# Editing an antibody against a DUF5678 domain protein

A target lysine at the end of a helix meets an aspartate, a tryptophan and another lysine from the antibody's heavy chain. It belongs to a DUF5678 domain-containing protein from Candidatus Bathyarchaeota, at a site built from charged helices and adjoining strands.

Target sequence: MYVIITLHRESEIMDDSQILEILKRVEKDSRWLSENYEEIQSKYEGKIIAIKDSQIICEGNTMDEVLNKLEKKGENISFLLIESIPPKDVSFIL

Starting antibody Fv: VH: QVQLVQSGAEVKKPGSSVKVSCKASGYIFVPQDIHWVRQAPGQGLEWMGWIEINTGKKQYNEKFKGRVTITADKSTSTAYMELSSLRSEDTAVYYCAREENSQLYWGQGTTVTVSS VL: DIQMTQSPSSLSASVGDRVTITCKASQNIGSFLAWYQQKPGKAPKSLISSASNLVSGVPSRFSGSGSGTDFTLTISSLQPEDFATYFCQQYYGTPDTFGQGTKVEIK

This is the structural model for those sequences.
């Protein structure tokens, strides 16, 4: 489970109310993911997904691929919820 | 299984326009990225642009900028590609393709013939 | 634009042969490469994404390898249904670009 929080870019300063609003959005999206996890895992097992406003807005096989697609879509990747979705039937053999 | 249904074949005169539709079967909440790709007879594939149906965000291949217009109707899950100022070299099969799970699902293609 | 150059343009092979098709990008595209199969009169069909990720439902005789600029599609034992034209596609940069295609024919 990844929340991408990038350090402030030099041209921009965030105040406390902006940070709080971002955290609220991430919390809402994390809850949405949790509530829909079985369906999402069934469709996206082994993939990486980006979530915004209770929607999957991008998916890919690698983090680099997802970040590239988000850049092409003009998304601000700061504070997006980006998740690596595990396979359902992963077994641990020792 | 994902199905994309494109509008029928068209025969056009040089200088006119063509508008091809691409209807996607309904989905609950997945991304709906629609790409437009054409293939001239005996030639390779040429990317024209894409649109995200839910937000209307889009990009064009610079080669077609000024002649191509890509739009979408979210309520019907339908994307459209309009190519204006048609030339004979625009004769091709025009495909829409939906990106899902890092792969493309292609429509059946729409043949556009531009002849004098 | 990122140019994609496929080799060979065509090849003749027999059922059971190992077939190798290459695709070279004009710049580093990481692993942002897909492979497609197209039969006459039909739309392309996805085989490989992310250079080496086998698409669900595609037979395991298909494999992809490479990263950066040099990529390979391999068919380990050619079957009658594999006679088709194969394309690579880069999706790292805008516009997306395709190789010119490799036609695989019956010998």

All structures and binding effects here are computed, and only experiments could confirm them. Numbering runs sequentially along each chain.

## The charged helix and the strand beside CDR-H1

Round 1 combines heavy-chain D33G with light-chain F32Y/Y91W. Once these are in the sequence, predicted affinity is far lower. In the starting design, heavy-chain D33 forms a salt bridge with target K73, light-chain F32 lies against target D64, E65 and N68, and light-chain Y91 hydrogen-bonds to target E65. The variant cannot be placed reliably, so lost charge and added bulk are only possible causes. The starting design remains the parent sequence, on which the next edit is made.

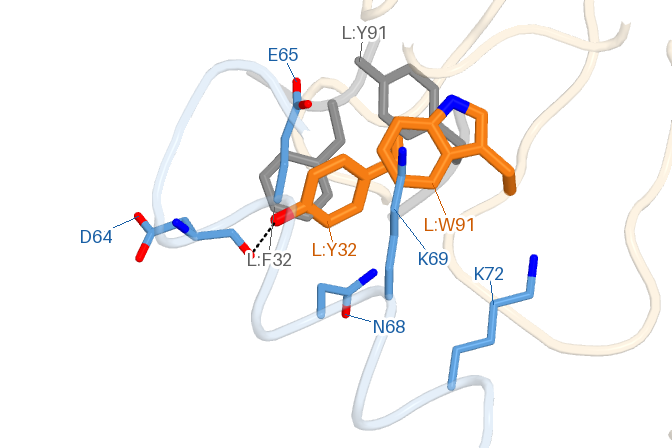
Light-chain F32Y/Y91W near target E65, N68 and K72, with old side chains gray, new ones orange and target residues blue. In every panel, a dashed line is a polar contact in that particular model; the text follows the consensus of the predictions, so the two can differ.

Round 2 tries heavy-chain P31T in CDR-H1, and modelled binding gets worse. Proline rests on target strand residues I56, I57 and C58, whereas threonine finds no lasting contact. Heavy-chain F29 and V30 also lose target W32 and K43, respectively, suggesting that the rigid ring organizes the loop. Proline stays.

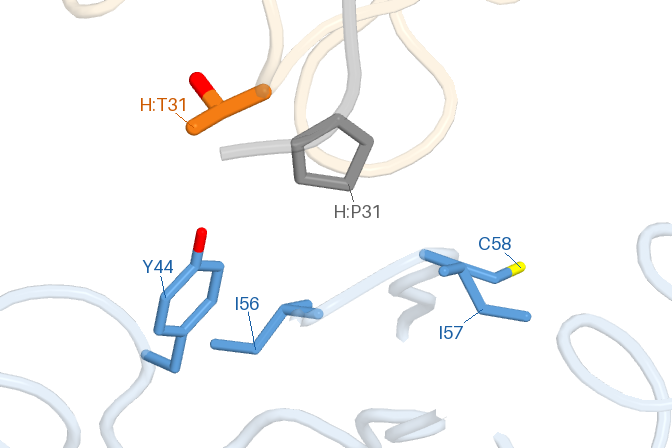
Heavy-chain P31T near target I56, I57 and C58.

In round 3, the heavy-chain V30G variant is predicted to perform better than the parent sequence. Valine presses against target K43 and Y44, while glycine only grazes Y44 and I56. However, neighboring heavy-chain F29 gains a backbone hydrogen bond to target K43 and packing against Y44 and I56. Glycine's flexibility may let that neighbor settle in. V30G is carried forward.

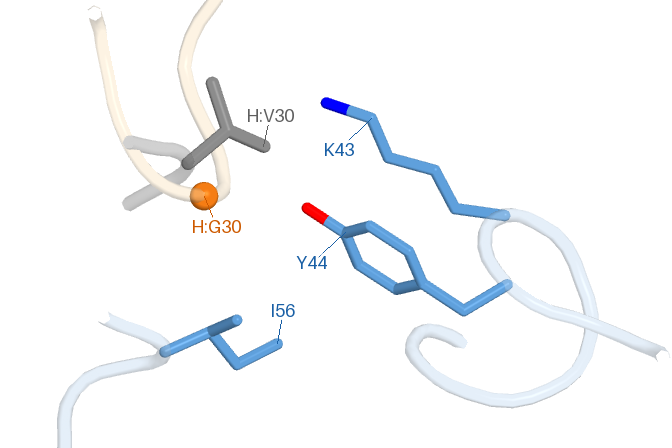
Heavy-chain V30G beside target K43, Y44 and I56.

## Around the helix lysines

Carrying light-chain T94Y in round 4, the binder is expected to attach about as firmly as before. In CDR-L3, threonine skims target K72, and the larger tyrosine lies against it. The added contact brings no clear benefit, and the edit is dropped.

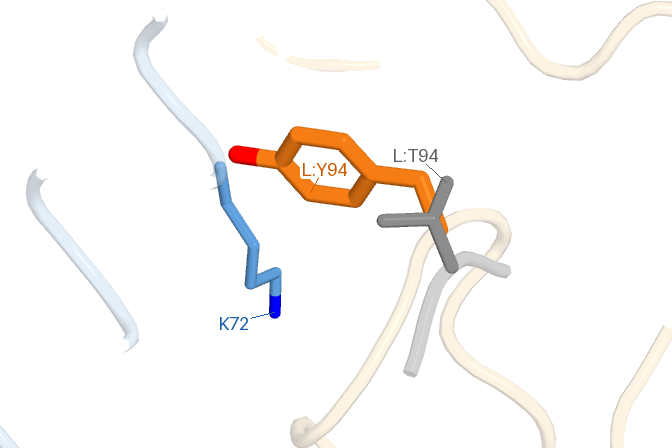
Light-chain T94Y beside target K72.

Round 5 introduces heavy-chain E99D in CDR-H3, and the computed interaction is roughly preserved. The shorter acid keeps the salt bridge to target K69 and avoids the like charge of target E59, but heavy-chain E100 loses its bridge to target K43. These effects may cancel, and the parent sequence stands.

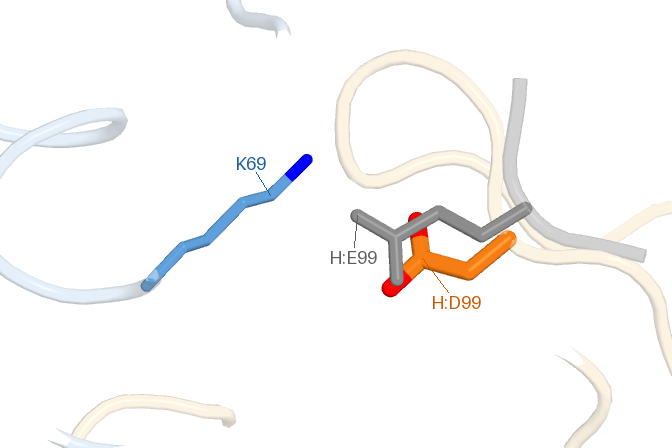
Heavy-chain E99D beside target K69.

Round 6 joins heavy-chain E99Y to light-chain F32Q/Y92T, leaving predicted affinity essentially unchanged. The tyrosine trades a salt bridge for packing against target E59 and K69. Glutamine in CDR-L1 gives up target D64 but hydrogen-bonds to N68. Threonine in CDR-L3 bonds to target N68 and now K72 through its backbone, which needs no aromatic ring. None of these edits is kept.

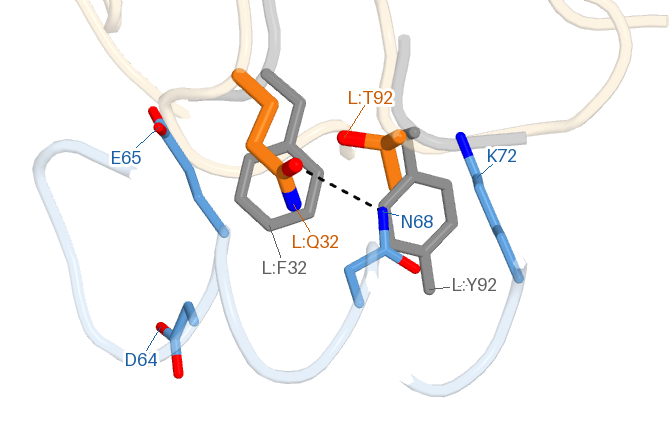
Light-chain F32Q/Y92T near target D64, E65, N68 and K72.

## The helix end and the N61 loop

When it comes to round 7, heavy-chain K57V with light-chain N53Y, modelled binding gets better. The CDR-H2 lysine bonds to target E75 and the K73 backbone, but sits near the positive target K52. Valine gives up those bonds, removes that repulsion and nestles against K73. In CDR-L2, tyrosine covers target N61, which asparagine only brushes. Either edit could drive the gain, and both enter the parent sequence.

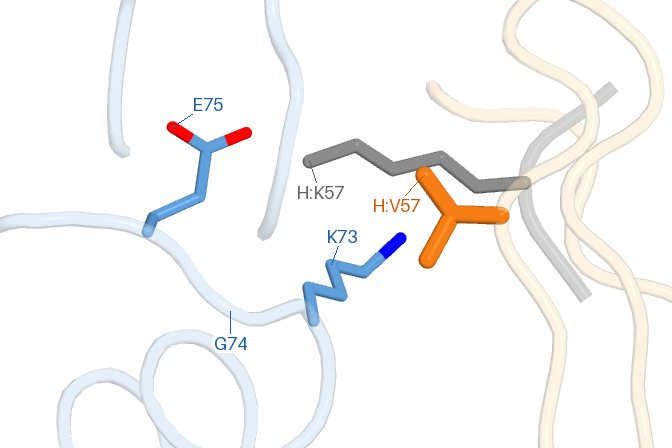
Heavy-chain K57V beside target K73, G74 and E75.

In round 8, the light-chain S50Q variant is predicted to perform worse than the parent sequence. Glutamine keeps this CDR-L2 position's hydrogen bonds to target N61 and E65 and adds packing against E65. Elsewhere, new polar contacts form, but heavy-chain V57, E100 and S102 lose contacts with target K73, K43 and N61, respectively. The longer side chain may shift the whole fit, and serine stays.

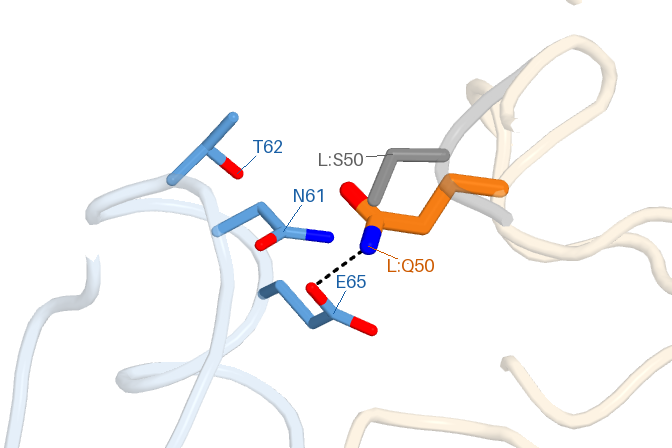
Light-chain S50Q near target N61, T62 and E65.

With heavy-chain S102K in round 9, the binder is expected to hold with similar firmness. The CDR-H3 serine hydrogen-bonds to target E59 and the N61 backbone, while lysine hardly reaches E59 and E65. A new salt bridge between heavy-chain D33 and target K69 may compensate. The edit is set aside.

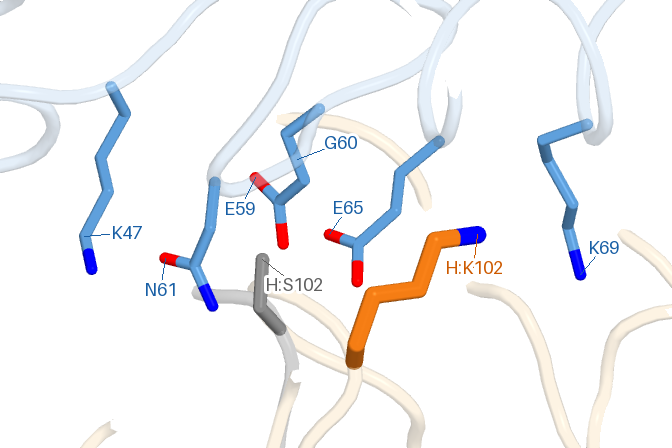
Heavy-chain S102K near target E59, N61 and E65.

## The helices facing CDR-H1 and CDR-L1

Round 10 makes heavy-chain I28T, and the computed interaction holds about level. Isoleucine has no stable target contact and threonine merely grazes target K43, so this CDR-H1 position seems to contribute little. The parent sequence is unchanged.

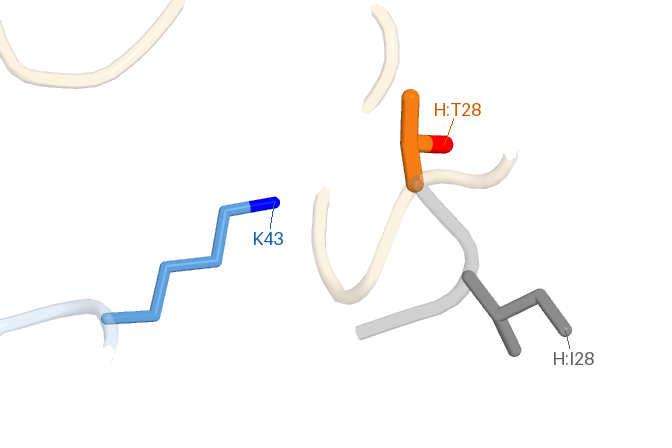
Heavy-chain I28T near target K43, with the old binder laid onto the new pose.

Once round 11 adds heavy-chain Q59D and light-chain F32N, predicted affinity is about the same. The CDR-H2 aspartate loses a faint contact with target K72, and asparagine only skims the helix that phenylalanine covers. Light-chain Y92 gains packing against target N68 and light-chain D96 pairs with target K72, perhaps offsetting the loss. Neither edit is retained.

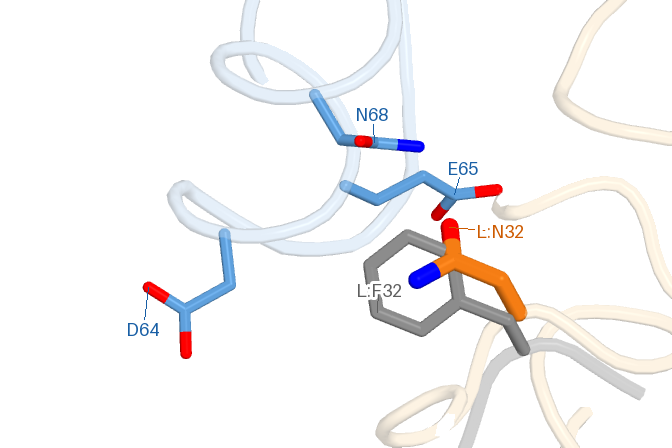
Light-chain F32N beside target D64, E65 and N68.

Round 12 tests heavy-chain D33A alone, and modelled binding gets worse. Alanine cannot form the salt bridge to target K73, and heavy-chain V57 also loses touch with that lysine. New polar contacts elsewhere do not make up the difference, which suggests that the acid anchors this end of the helix. Aspartate stays.

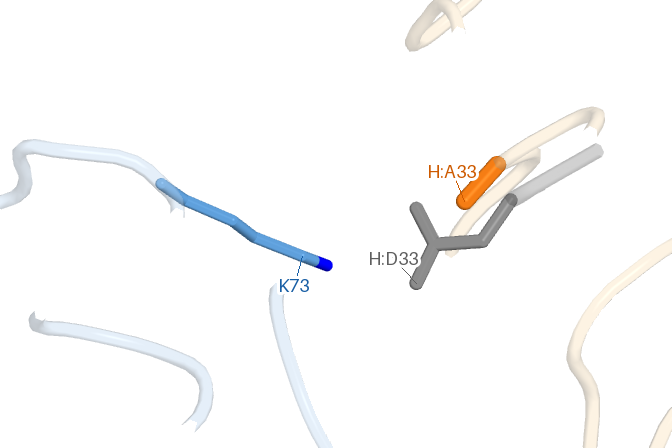
Heavy-chain D33A beside target K73.

## From the Y44 patch across to K73

In round 13, the heavy-chain F29L/E52D/N101F variant is predicted to outperform the parent sequence. In CDR-H1, phenylalanine touches target W32, E39 and I56. Leucine leaves W32 and fits among E39, I40, K43, Y44 and I56, with backbone hydrogen bonds to K43 and Y44. In CDR-H2, the shorter aspartate turns a glancing contact with target K73 into a salt bridge.

In CDR-H3, the new phenylalanine keeps the backbone bond to target E59, adds one to N61, and lies against Y44, K47 and E59. Better nonpolar burial and charge pairing both plausibly help, though no single edit can be credited. All three are carried forward.

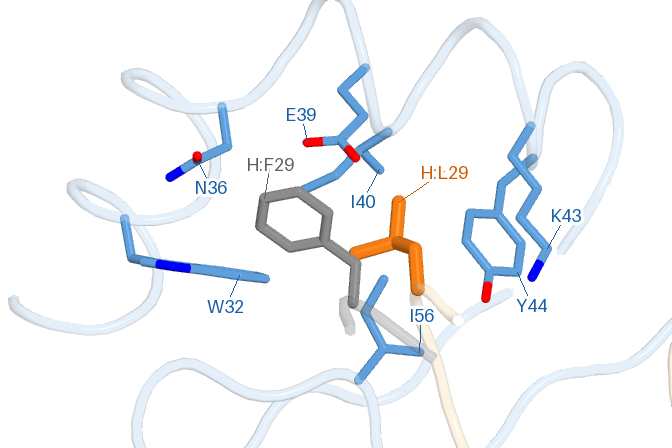
Heavy-chain F29L among target W32, E39, I40, K43, Y44 and I56.

Carrying heavy-chain L29S/G30P/Q103A in round 14, the binder is expected to attach about equally firmly. Serine replaces leucine's broad packing with a hydrogen bond to target K43. Proline may compensate by resting on target I56 and making a backbone bond to Y44. Heavy-chain position 103 in CDR-H3 has no lasting target contact either way. The parent sequence stands.

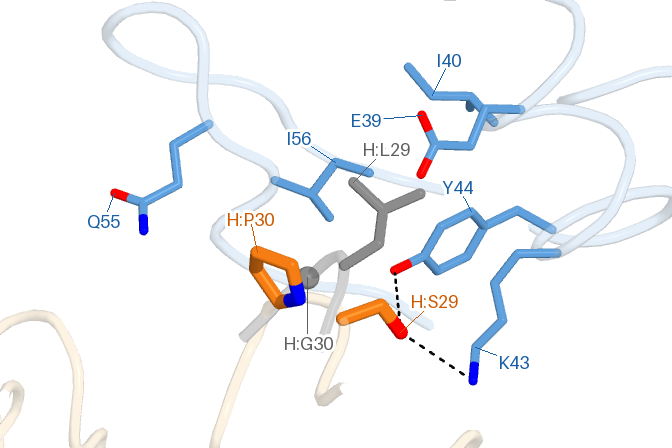
Heavy-chain L29S/G30P near target K43, Y44 and I56.

Round 15 combines heavy-chain D33G/S102N with light-chain F32S, and the computed interaction is greatly weakened. Glycine forfeits salt bridges to target K69 and K73, while heavy-chain W50, D52 and V57 lose contacts with target K72 or K73. The light-chain serine no longer engages the helix. Asparagine keeps the hydrogen bond to target E65 and adds one to K69. Round 12 points to the missing aspartate as a likely contributor, though the other edits may matter too. All are discarded.

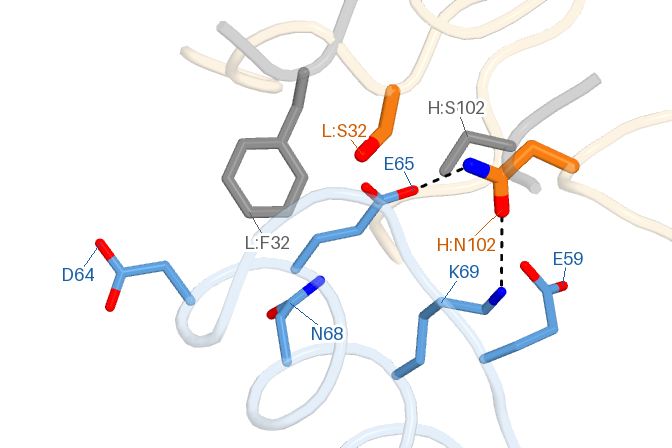
Heavy-chain S102N and light-chain F32S near target D64, E65, N68 and K69.

## The whole interface

The best design comes from round 13 and is predicted to bind far better than the start. It carries heavy-chain F29L/V30G/E52D/K57V/N101F and light-chain N53Y.

Final sequence: VH: QVQLVQSGAEVKKPGSSVKVSCKASGYILGPQDIHWVRQAPGQGLEWMGWIDINTGVKQYNEKFKGRVTITADKSTSTAYMELSSLRSEDTAVYYCAREEFSQLYWGQGTTVTVSS VL: DIQMTQSPSSLSASVGDRVTITCKASQNIGSFLAWYQQKPGKAPKSLISSASYLVSGVPSRFSGSGSGTDFTLTISSLQPEDFATYFCQQYYGTPDTFGQGTKVEIK

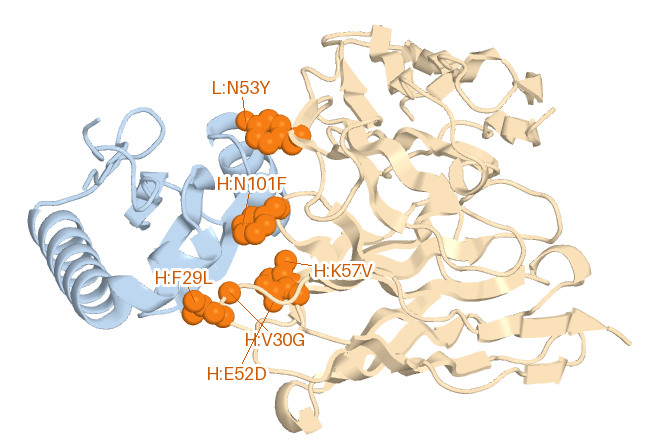
The final complex, with the target pale blue, the binder pale orange and the changed side chains as orange spheres.

The predictions favor acids facing target K69 and K73, above all heavy-chain D33, accompanied by D52 and nonpolar packing from W50 and V57. Around target Y44 and the strands, they favor heavy-chain P31 and glycine over valine at position 30. Hydrophobic heavy-chain L29 and F101 suit this patch, although serine and proline at 29 and 30 do comparably well. At target N61, they favor a small hydrogen-bonding light-chain S50 beside aromatic Y53. Of the retained edits, only V30G is tested alone.

The changes to avoid are removing the heavy-chain D33 charge, replacing heavy-chain P31 with threonine, and lengthening light-chain S50 to glutamine. Each comes with lost contacts beyond the edited residue, so judge an edit by its neighbors' contacts as well as its own.